Biochemist: The problem I see on this target is mixed chemistry. Greasy side chains sit on helices right beside arginines and aspartates, so a binder has to bury the first without stranding the charges of the second. The target is the ribonuclease VapC from Acidobacteriota, the toxin half of a toxin-antitoxin pair, and the binder is a nanobody, numbered straight along its chain.

The target sequence is: MTSILIDSDILIEVSRGRDAGLVTKWDSLARSQAVLVCSPVTVAELWHGARPQEHKILEDLFAVIQCVPIDLEIGRRAGDYLRVFAKSHSVELGDALIAATASLHGLELWTRNRRHYPMKGLAFF

The starting nanobody is: QVQLVESGGGLVQVGGSLRLSCVVSGSSSSFGLLGWYRQAPGKRREMVADITFFGTTRYAGSVKGRFTISRDNAKKTSYLQMNNVKPEDTGVYYCRLSNRNSYWGQGTQVTVSS

This is the structural model for those sequences.
């Protein structure tokens, strides 16, 4: 069973429905047995950036996506990532937490900003 | 909690038309896969049609070209337009919502008569 961690940029574009390639991938996943998950970081980013008319669709979106909590192990791994990559690749805390979540839980990361994720061993969807 | 309520079933003559509706209430169904299934007496429940949030449809071969599924995301409703019905379309039609879980309605009877 494939578990996919969905980054903010993907969820934003899915919620707006304007990118045909992303809509096609979403539709295929909707018919699959894939497990879709997100990070609290992603939830915070979407709600921070949401326009008032987008609140309802975001509520609906998060009703079908399971949120993976951030715990001590994820925090520690994210800190290790920042030690290595913050300056060299401009990796921010949010990116590091998402990468740590994907790494520790064996998730495939779905993002359009792979440059934010220089960490080795990450699987991408 | 999530509830699915079918309506629109009934008696229809061979070659006729019927429109089924399914209203979803409760938690979010906007991104869930909405579908219609049917079960004839003594047979297994079979997929008839489903439709994604973005409107991508899939049909069973036996109904393709005769049935049309649609959805109104604002009303949380799916529709099954049944045209040119045949006796083999007789059965109980069930609405399904598939997301993290699978939810079913109680079913609505469709009977095709000559």
């Amino acid at each position: 069973m494939t578990s996919i961690l969905i980054d903010s940029d993907i969820l934003i574009e899915v919620s707006r429905g304007r990118d045909a390639g992303l809509v096609t991938k979403w539709d295929s996943l909707a018919r699959s047995q894939a497990v879709l998950v997100c990070s609290p970081v992603t939830v915070a980013e979407l709600w921070h950036g949401a326009r008032p008319q987008e609140h309802k669709i975001l509520e609906d979106l998060f009703a079908v996506i399971q949120c993976v909590p951030i715990d001590l192990e994820i925090g520690r791994r994210a800190g290790d990532y920042l030690r290595v990559f913050a300056k060299s690749h401009s990796v921010e805390l949010g990116d590091a937490l998402i990468a740590a979540t994907a790494s520790l839980h064996g998730l495939e990361l779905w993002t359009r900003n792979r440059r934010h994720y220089p960490m080795k061993g990450l699987a991408f969807f | 909690q999530v509830q699915l309520v079918e309506s629109g079933g009934g008696l229809v003559q061979v070659g006729g038309s019927l429109r089924l509706s399914c209203v979803v209430s409760g938690s979010s169904s906007s991104f869930g896969l909405l579908g219609w299934y049917r079960q004839a007496p003594g047979k297994r429940r079979e997929m008839v049609a489903d439709i994604t949030f973005f409107g991508t449809t899939r049909y069973a071969g036996s109904v393709k070209g005769r049935f049309t599924i649609s959805r109104d995301n604002a009303k949380k409703t799916s529709y099954l337009q049944m045209n040119n019905v045949k006796p083999e379309d007789t059965g109980v039609y069930y609405c399904r919502l598939s997301n993290r879980n699978s939810y079913w309605g109680q079913g609505t009877q469709v009977t095709v008569s000559s």

Structural biologist: Every structure and every ranking we discuss is computed, not measured, so "better" means only that the modelled interface looks stronger. The start has no pose the model can be trusted on. The target surface in question includes V14, V23, W26, L61 and V64, with D27, R31 and D60 among them.

Biochemist: Begin with F54→L in CDR2, the nanobody's second binding loop. With no reliable pose, we can't say what F54 touches. Is the binder predicted to attach better after this replacement?

Structural biologist: No, it is predicted to attach less well. L54 has no dependable contacts either, so the structure doesn't explain the drop. F54 stays.

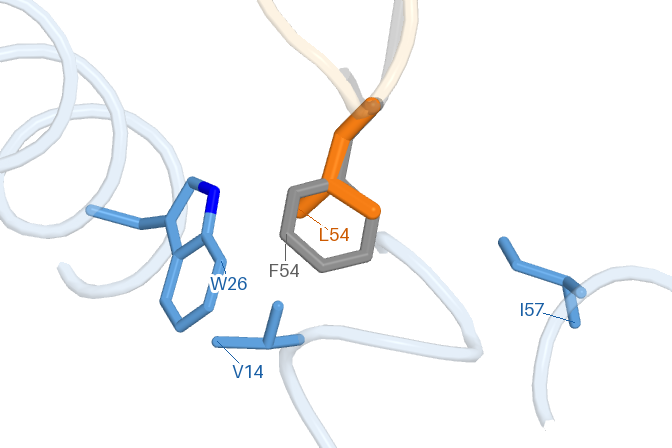
Close-up of F54→L, with the old side chain gray, the new one orange and target residues V14, W26 and I57 blue; the old binder is laid onto the new pose. Throughout, dashed lines are the polar contacts of just the one model drawn; the discussion ignores those that don't recur across predictions.

Biochemist: Next is R100→I in CDR3, the third loop. R100 has no dependable contacts to report. Where does this variant stand relative to the best design so far?

Structural biologist: Ahead of it, by prediction, so I100 carries forward. The model now places I100 against the target's V64, I65 and Q66. A likely reason is that an uncharged, greasy side chain suits V64 and I65 better than an arginine does.

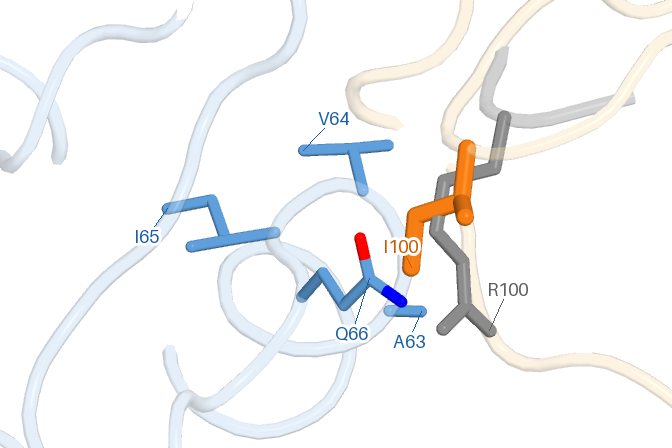
Close-up of R100→I with target residues A63, V64, I65 and Q66.

Biochemist: F31→W, in CDR1, the first loop. F31 is modelled against the target's W26, I57, D60, L61 and V64. True or false: this variant is predicted to outperform the best design so far.

Structural biologist: True, and W31 is kept. It holds all five of those neighbors and adds V14 and S15. The larger aromatic ring probably covers more of this greasy patch. Elsewhere, the binder's T52 gains A30, while I100 loses I65.

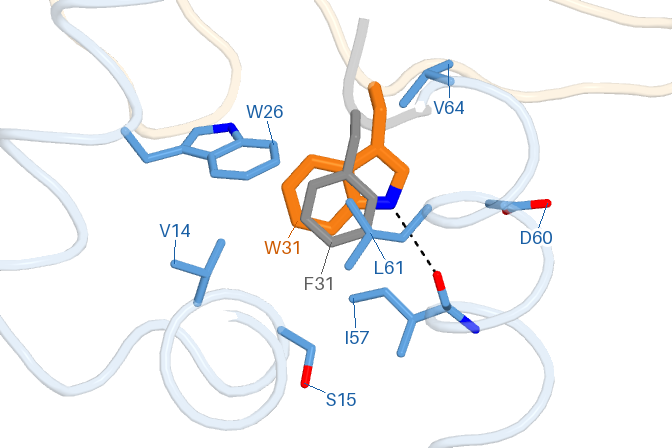
Close-up of F31→W with target residues V14, S15, W26, I57, D60, L61 and V64.

Biochemist: Now three together: T52→G + T56→V + N99→T. T52 hydrogen-bonds to the target's D27 and lies against A30. T56 hydrogen-bonds to D27 through its side chain and to R31 through its backbone. N99 rests on V64. Does the set raise predicted binding?

Structural biologist: It doesn't; it lowers it by a wide margin, and the model loses its reliable pose. G52 and V56 can't offer the side-chain hydrogen bonds to D27 that the threonines did, which may contribute, but the three changes aren't separated here.

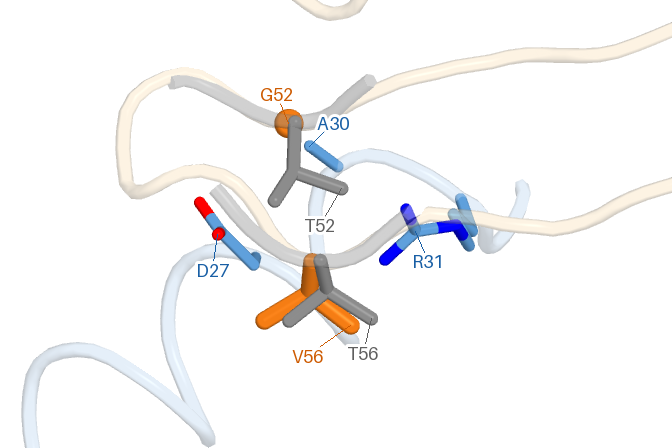
Close-up of T52→G and T56→V with target residues D27, A30 and R31.

Biochemist: Then take N99→T alone, with N99 still resting on the target's V64. I need a binder predicted to be at least as good as the best design so far. Does this clear the bar?

Structural biologist: No, it falls short in the predictions, though not by the wide margin of the triple. T99 still rests on V64 and I100 gains A63, but T52 loses A30 and the backbone of F54 loses its hydrogen bond to D27. Those losses may account for the drop.

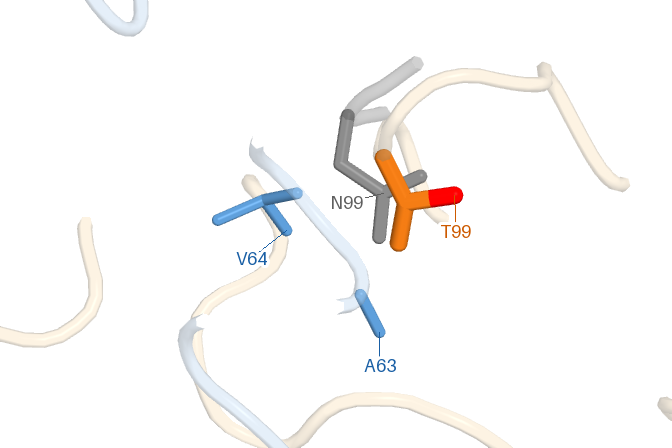
Close-up of N99→T with target residues A63 and V64.

Biochemist: N99→T again, now joined by T56→N + S98→K. T56 bonds to the target's D27 and R31 as before, S98 has no steady contact, and N99 rests on V64. Would this likely compromise the hold on the target?

Structural biologist: Unlikely; the hold is predicted to tighten, and all three replacements carry forward. N56 hydrogen-bonds to R31 through both side chain and backbone, and the side chain of K98 reaches the backbone of A30 and S32. T99 keeps V64. The new polar contacts from N56 and K98 plausibly outweigh the cost of N99→T, but we can't divide the credit between them.

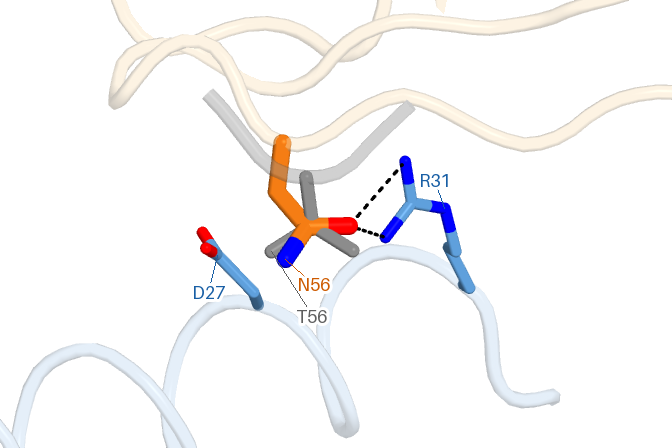
Close-up of T56→N with target residues D27 and R31.

Biochemist: L33→A + L34→M + R58→Y. L33 lies against the target's R31, L34 has no steady contact, and R58 also sits against R31, like charge facing like. Is the binder predicted to attach better afterward?

Structural biologist: No, far less well, and no dependable pose survives. Removing the R58 charge should ease repulsion, so the harm may lie with the leucines, but this variant can't say which.

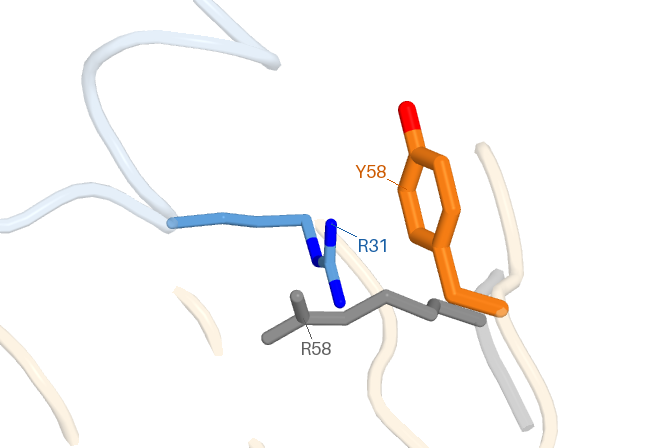
Close-up of R58→Y with target residue R31.

Biochemist: G32→A in CDR1. G32 only grazes the target's V64. Where does the variant stand against the best design so far?

Structural biologist: Behind it, by prediction. A32 also just grazes V64. N56 swaps its side-chain bond from R31 to D27, and the backbones of I100 and A63 now bond. Those contacts don't explain the drop.

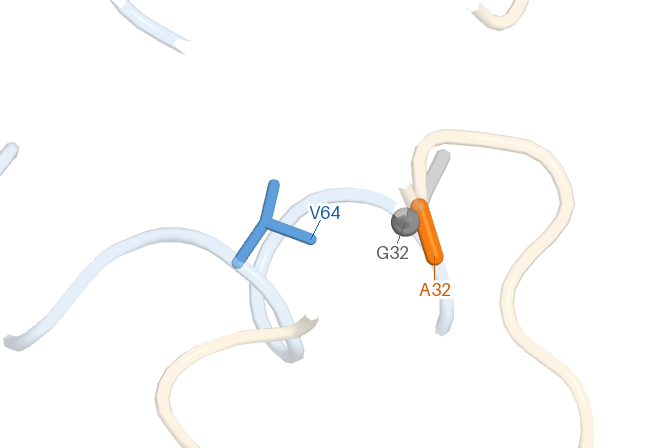
Close-up of G32→A with target residue V64.

Biochemist: L33→A by itself, then, taking away the side chain that lies against the target's R31. True or false: it is predicted to outperform the best design so far.

Structural biologist: False; it would underperform badly, and the pose is no longer reliable. This time the loss belongs to one replacement. Alanine is probably too small to fill the space leucine fills.

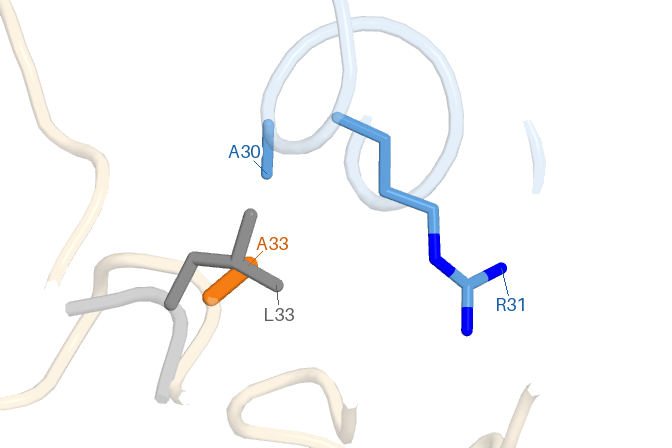
Close-up of L33→A with target residues A30 and R31.

Biochemist: The same L33→A, now with G32→A + R58→Y. The old G32 grazes the target's V64, while L33 and R58 both lie against R31. Does the trio raise predicted binding?

Structural biologist: It doesn't; it lowers it, though less drastically than L33→A alone. A33 rests on A30 instead of R31. Y58 hydrogen-bonds to D27 and lies against both D27 and R31, without arginine's like-charge clash. That may soften the loss of the leucine, though A32 came along too.

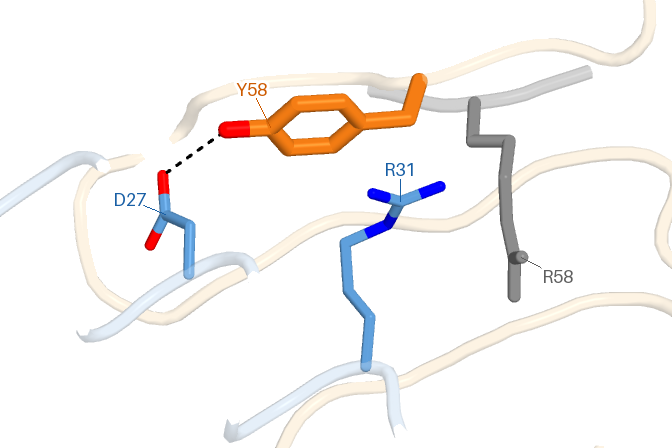
Close-up of R58→Y with target residues D27 and R31.

Biochemist: N56→G in CDR2. N56 bonds to the target's R31 through side chain and backbone. Does this variant match the best design so far, or beat it, in the predictions?

Structural biologist: No, it falls far short. G56 keeps the backbone hydrogen bond to R31, but has no side chain to make the other. That missing polar group is the likely cause.

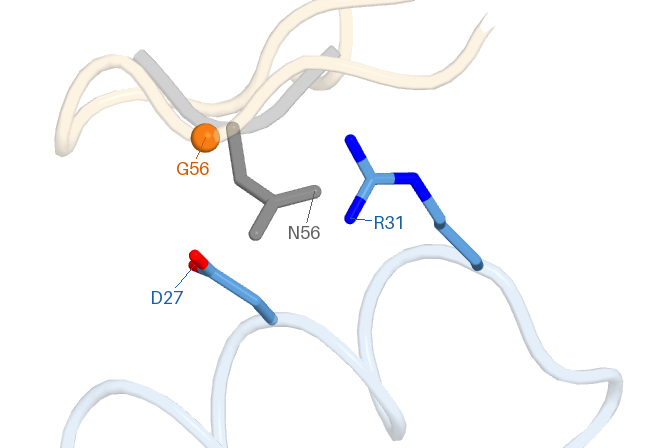
Close-up of N56→G with target residues D27 and R31.

Biochemist: F54→L + R58→G + I100→L. F54 now has a modelled place against the target's V14, G17, V23 and W26. R58 sits against R31, and I100 covers A63, V64, I65 and Q66. Would the trio likely compromise the hold?

Structural biologist: Yes, severely, by prediction, and no trustworthy pose remains. Losing F54's aromatic ring from a greasy pocket may matter, but the three replacements can't be told apart.

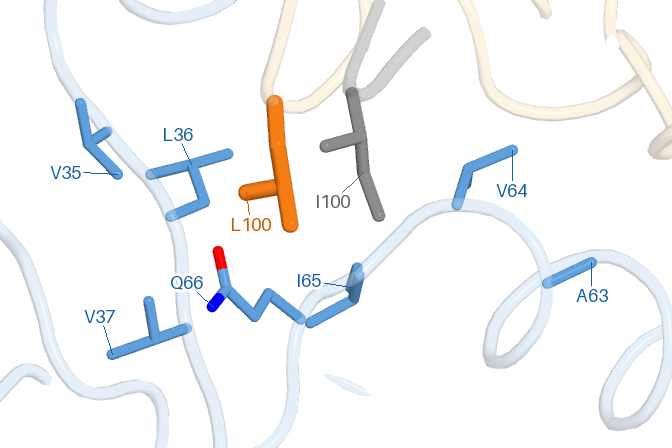
Close-up of I100→L with target residues V35, L36, V37, A63, V64, I65 and Q66.

Biochemist: S29→H + S30→N + T52→N. The side chain of S29 bonds to the backbone of the target's D60, S30 grazes D60, and T52 bonds to D27. Is the binder predicted to attach better?

Structural biologist: No, far less well, again without a dependable pose. Histidine and asparagine are both bulkier than serine, so crowding near D60 is possible, but T52→N changed as well.

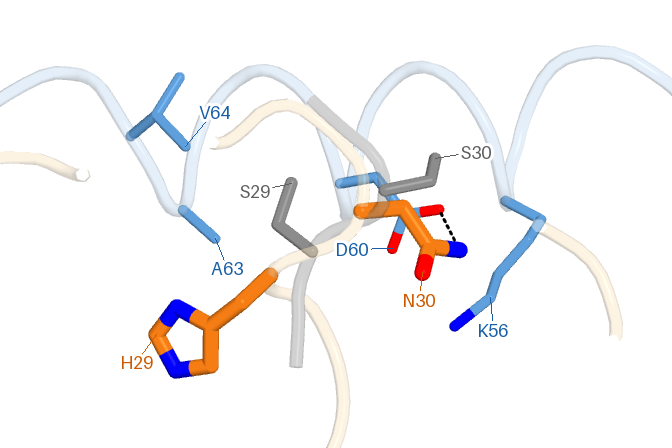
Close-up of S29→H and S30→N with target residues K56, D60, A63 and V64.

Biochemist: S30→G alone. S30 grazes the target's D60. Where does it stand relative to the best design so far?

Structural biologist: Behind it in the predictions. G30 still grazes D60, but neighboring S29 loses both its hydrogen bond and its packing there. Glycine's added flexibility may unsettle the loop.

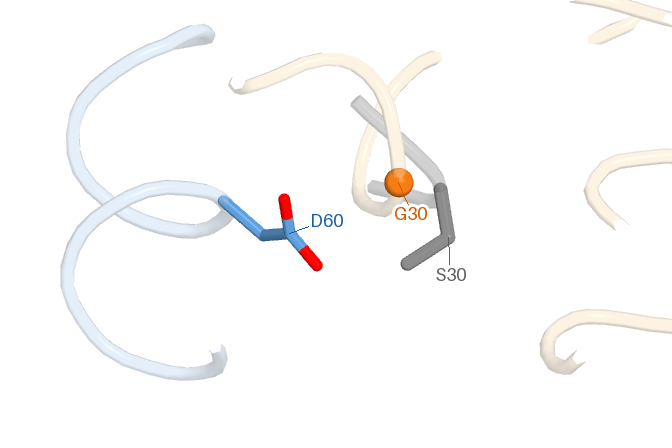
Close-up of S30→G with target residue D60.

Biochemist: G32→Y + I51→V + R58→G. G32 grazes the target's V64, I51 grazes R31, and R58 lies against R31. True or false: this variant is predicted to outperform the best design so far.

Structural biologist: False; it would underperform by a wide margin. Y32 does gain plenty: W26, L29, A30, L36 and V64, plus a side-chain bond to the backbone of A30. But S29 no longer lies against D60, F54 loses G17, and G58 merely grazes R31. New contacts at one position evidently don't guarantee a better interface.

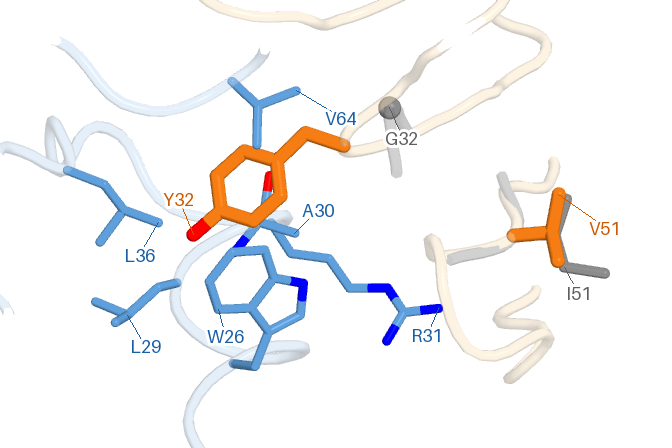
Close-up of G32→Y and I51→V with target residues W26, L29, A30, R31, L36 and V64.

Biochemist: S27→K + G32→A + R58→Y. S27 has no steady contact, G32 grazes the target's V64, and R58 lies against R31 with its like charge. Does this raise predicted binding?

Structural biologist: It does, and all three carry forward. Y58 hydrogen-bonds to D27 and lies against D27 and R31. N56 gives up its bonds to R31 for one to D27, and the backbone of S30 bonds to D60. K27 touches nothing steadily and A32 only grazes V64. Trading a clashing charge for a polar aromatic is the likeliest help, though the variant doesn't isolate it.

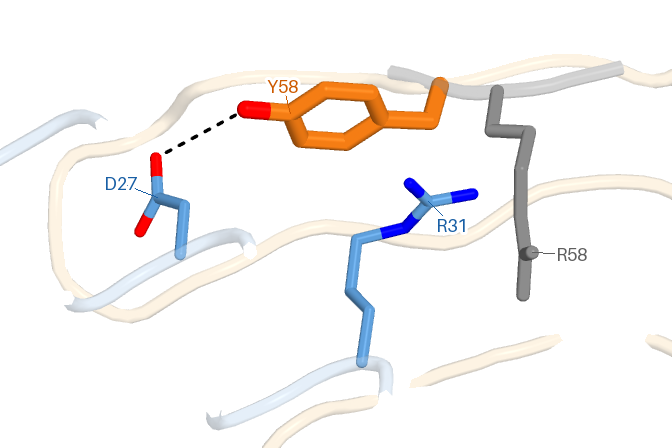
Close-up of R58→Y with target residues D27 and R31.

Biochemist: S29→D + D50→E + N56→D. S29 bonds to the backbone of the target's D60, D50 forms a salt bridge with R31, and N56 bonds to D27. Does this variant clear the bar set by the best design so far?

Structural biologist: No, it falls far short by prediction, with no reliable pose. Two new acids would sit near the target's D60 and D27, so charge repulsion is a reasonable suspicion, though D50→E changed too.

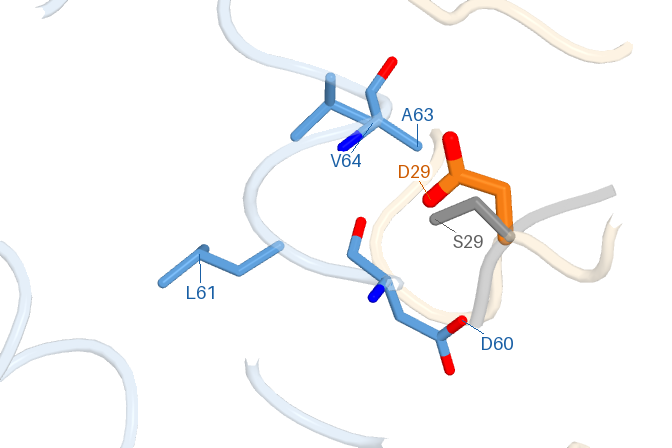
Close-up of S29→D with target residues D60, L61, A63 and V64.

Biochemist: So which design stands at the end?

Structural biologist: The one carrying S27→K + F31→W + G32→A + T56→N + R58→Y + S98→K + N99→T + R100→I. It is predicted to bind far better than the start, with an interface the model is confident in; whether it truly binds is unknown.

The final nanobody is: QVQLVESGGGLVQVGGSLRLSCVVSGKSSSWALLGWYRQAPGKRREMVADITFFGNTYYAGSVKGRFTISRDNAKKTSYLQMNNVKPEDTGVYYCRLKTINSYWGQGTQVTVSS

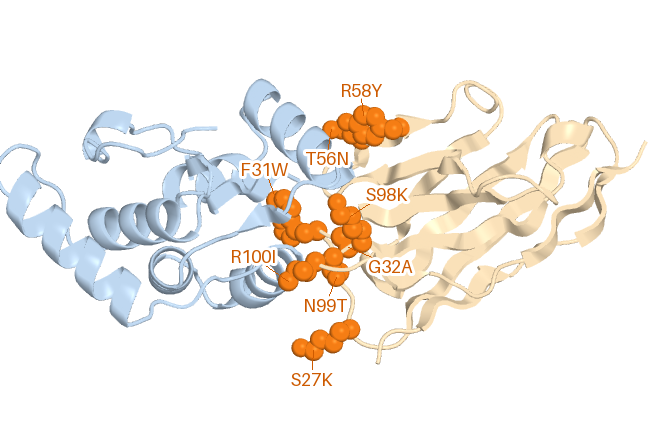
The whole final complex, target pale blue and binder pale orange, with the side chains that differ from the start as orange spheres.

Biochemist: What does this target want from a binder, then?

Structural biologist: The predictions favor greasy bulk first. Position 31 wants a large aromatic, tryptophan over phenylalanine, against V14, W26, L61 and V64. Position 100 favors isoleucine over arginine beside V64 and I65; leucine was tried only in company. Position 33 needs its leucine, and F54 looks worth keeping, since leucine there loses alone and in a group.

Biochemist: And the polar positions?

Structural biologist: Position 56 needs a polar, uncharged side chain for D27 or R31; glycine fails alone, while valine and aspartate fail only in groups. T52 bonds to D27, and D50 pairs with R31, but their replacements were never tested singly. Tyrosine at 58 suits D27 and R31 and looks better than arginine, with that doubt about its companions. S30 is best left alone, and S29 probably too, near D60. K98 reaches the backbone of A30 and S32, but its share is unproven.

Biochemist: What should I avoid?

Structural biologist: The predictions disfavor trimming side chains that fill space or hydrogen-bond, and they give reason to be wary of new acids near D27 and D60. Treat N99→T and G32→A with care as well: each loses alone, and each entered the final design only alongside other replacements.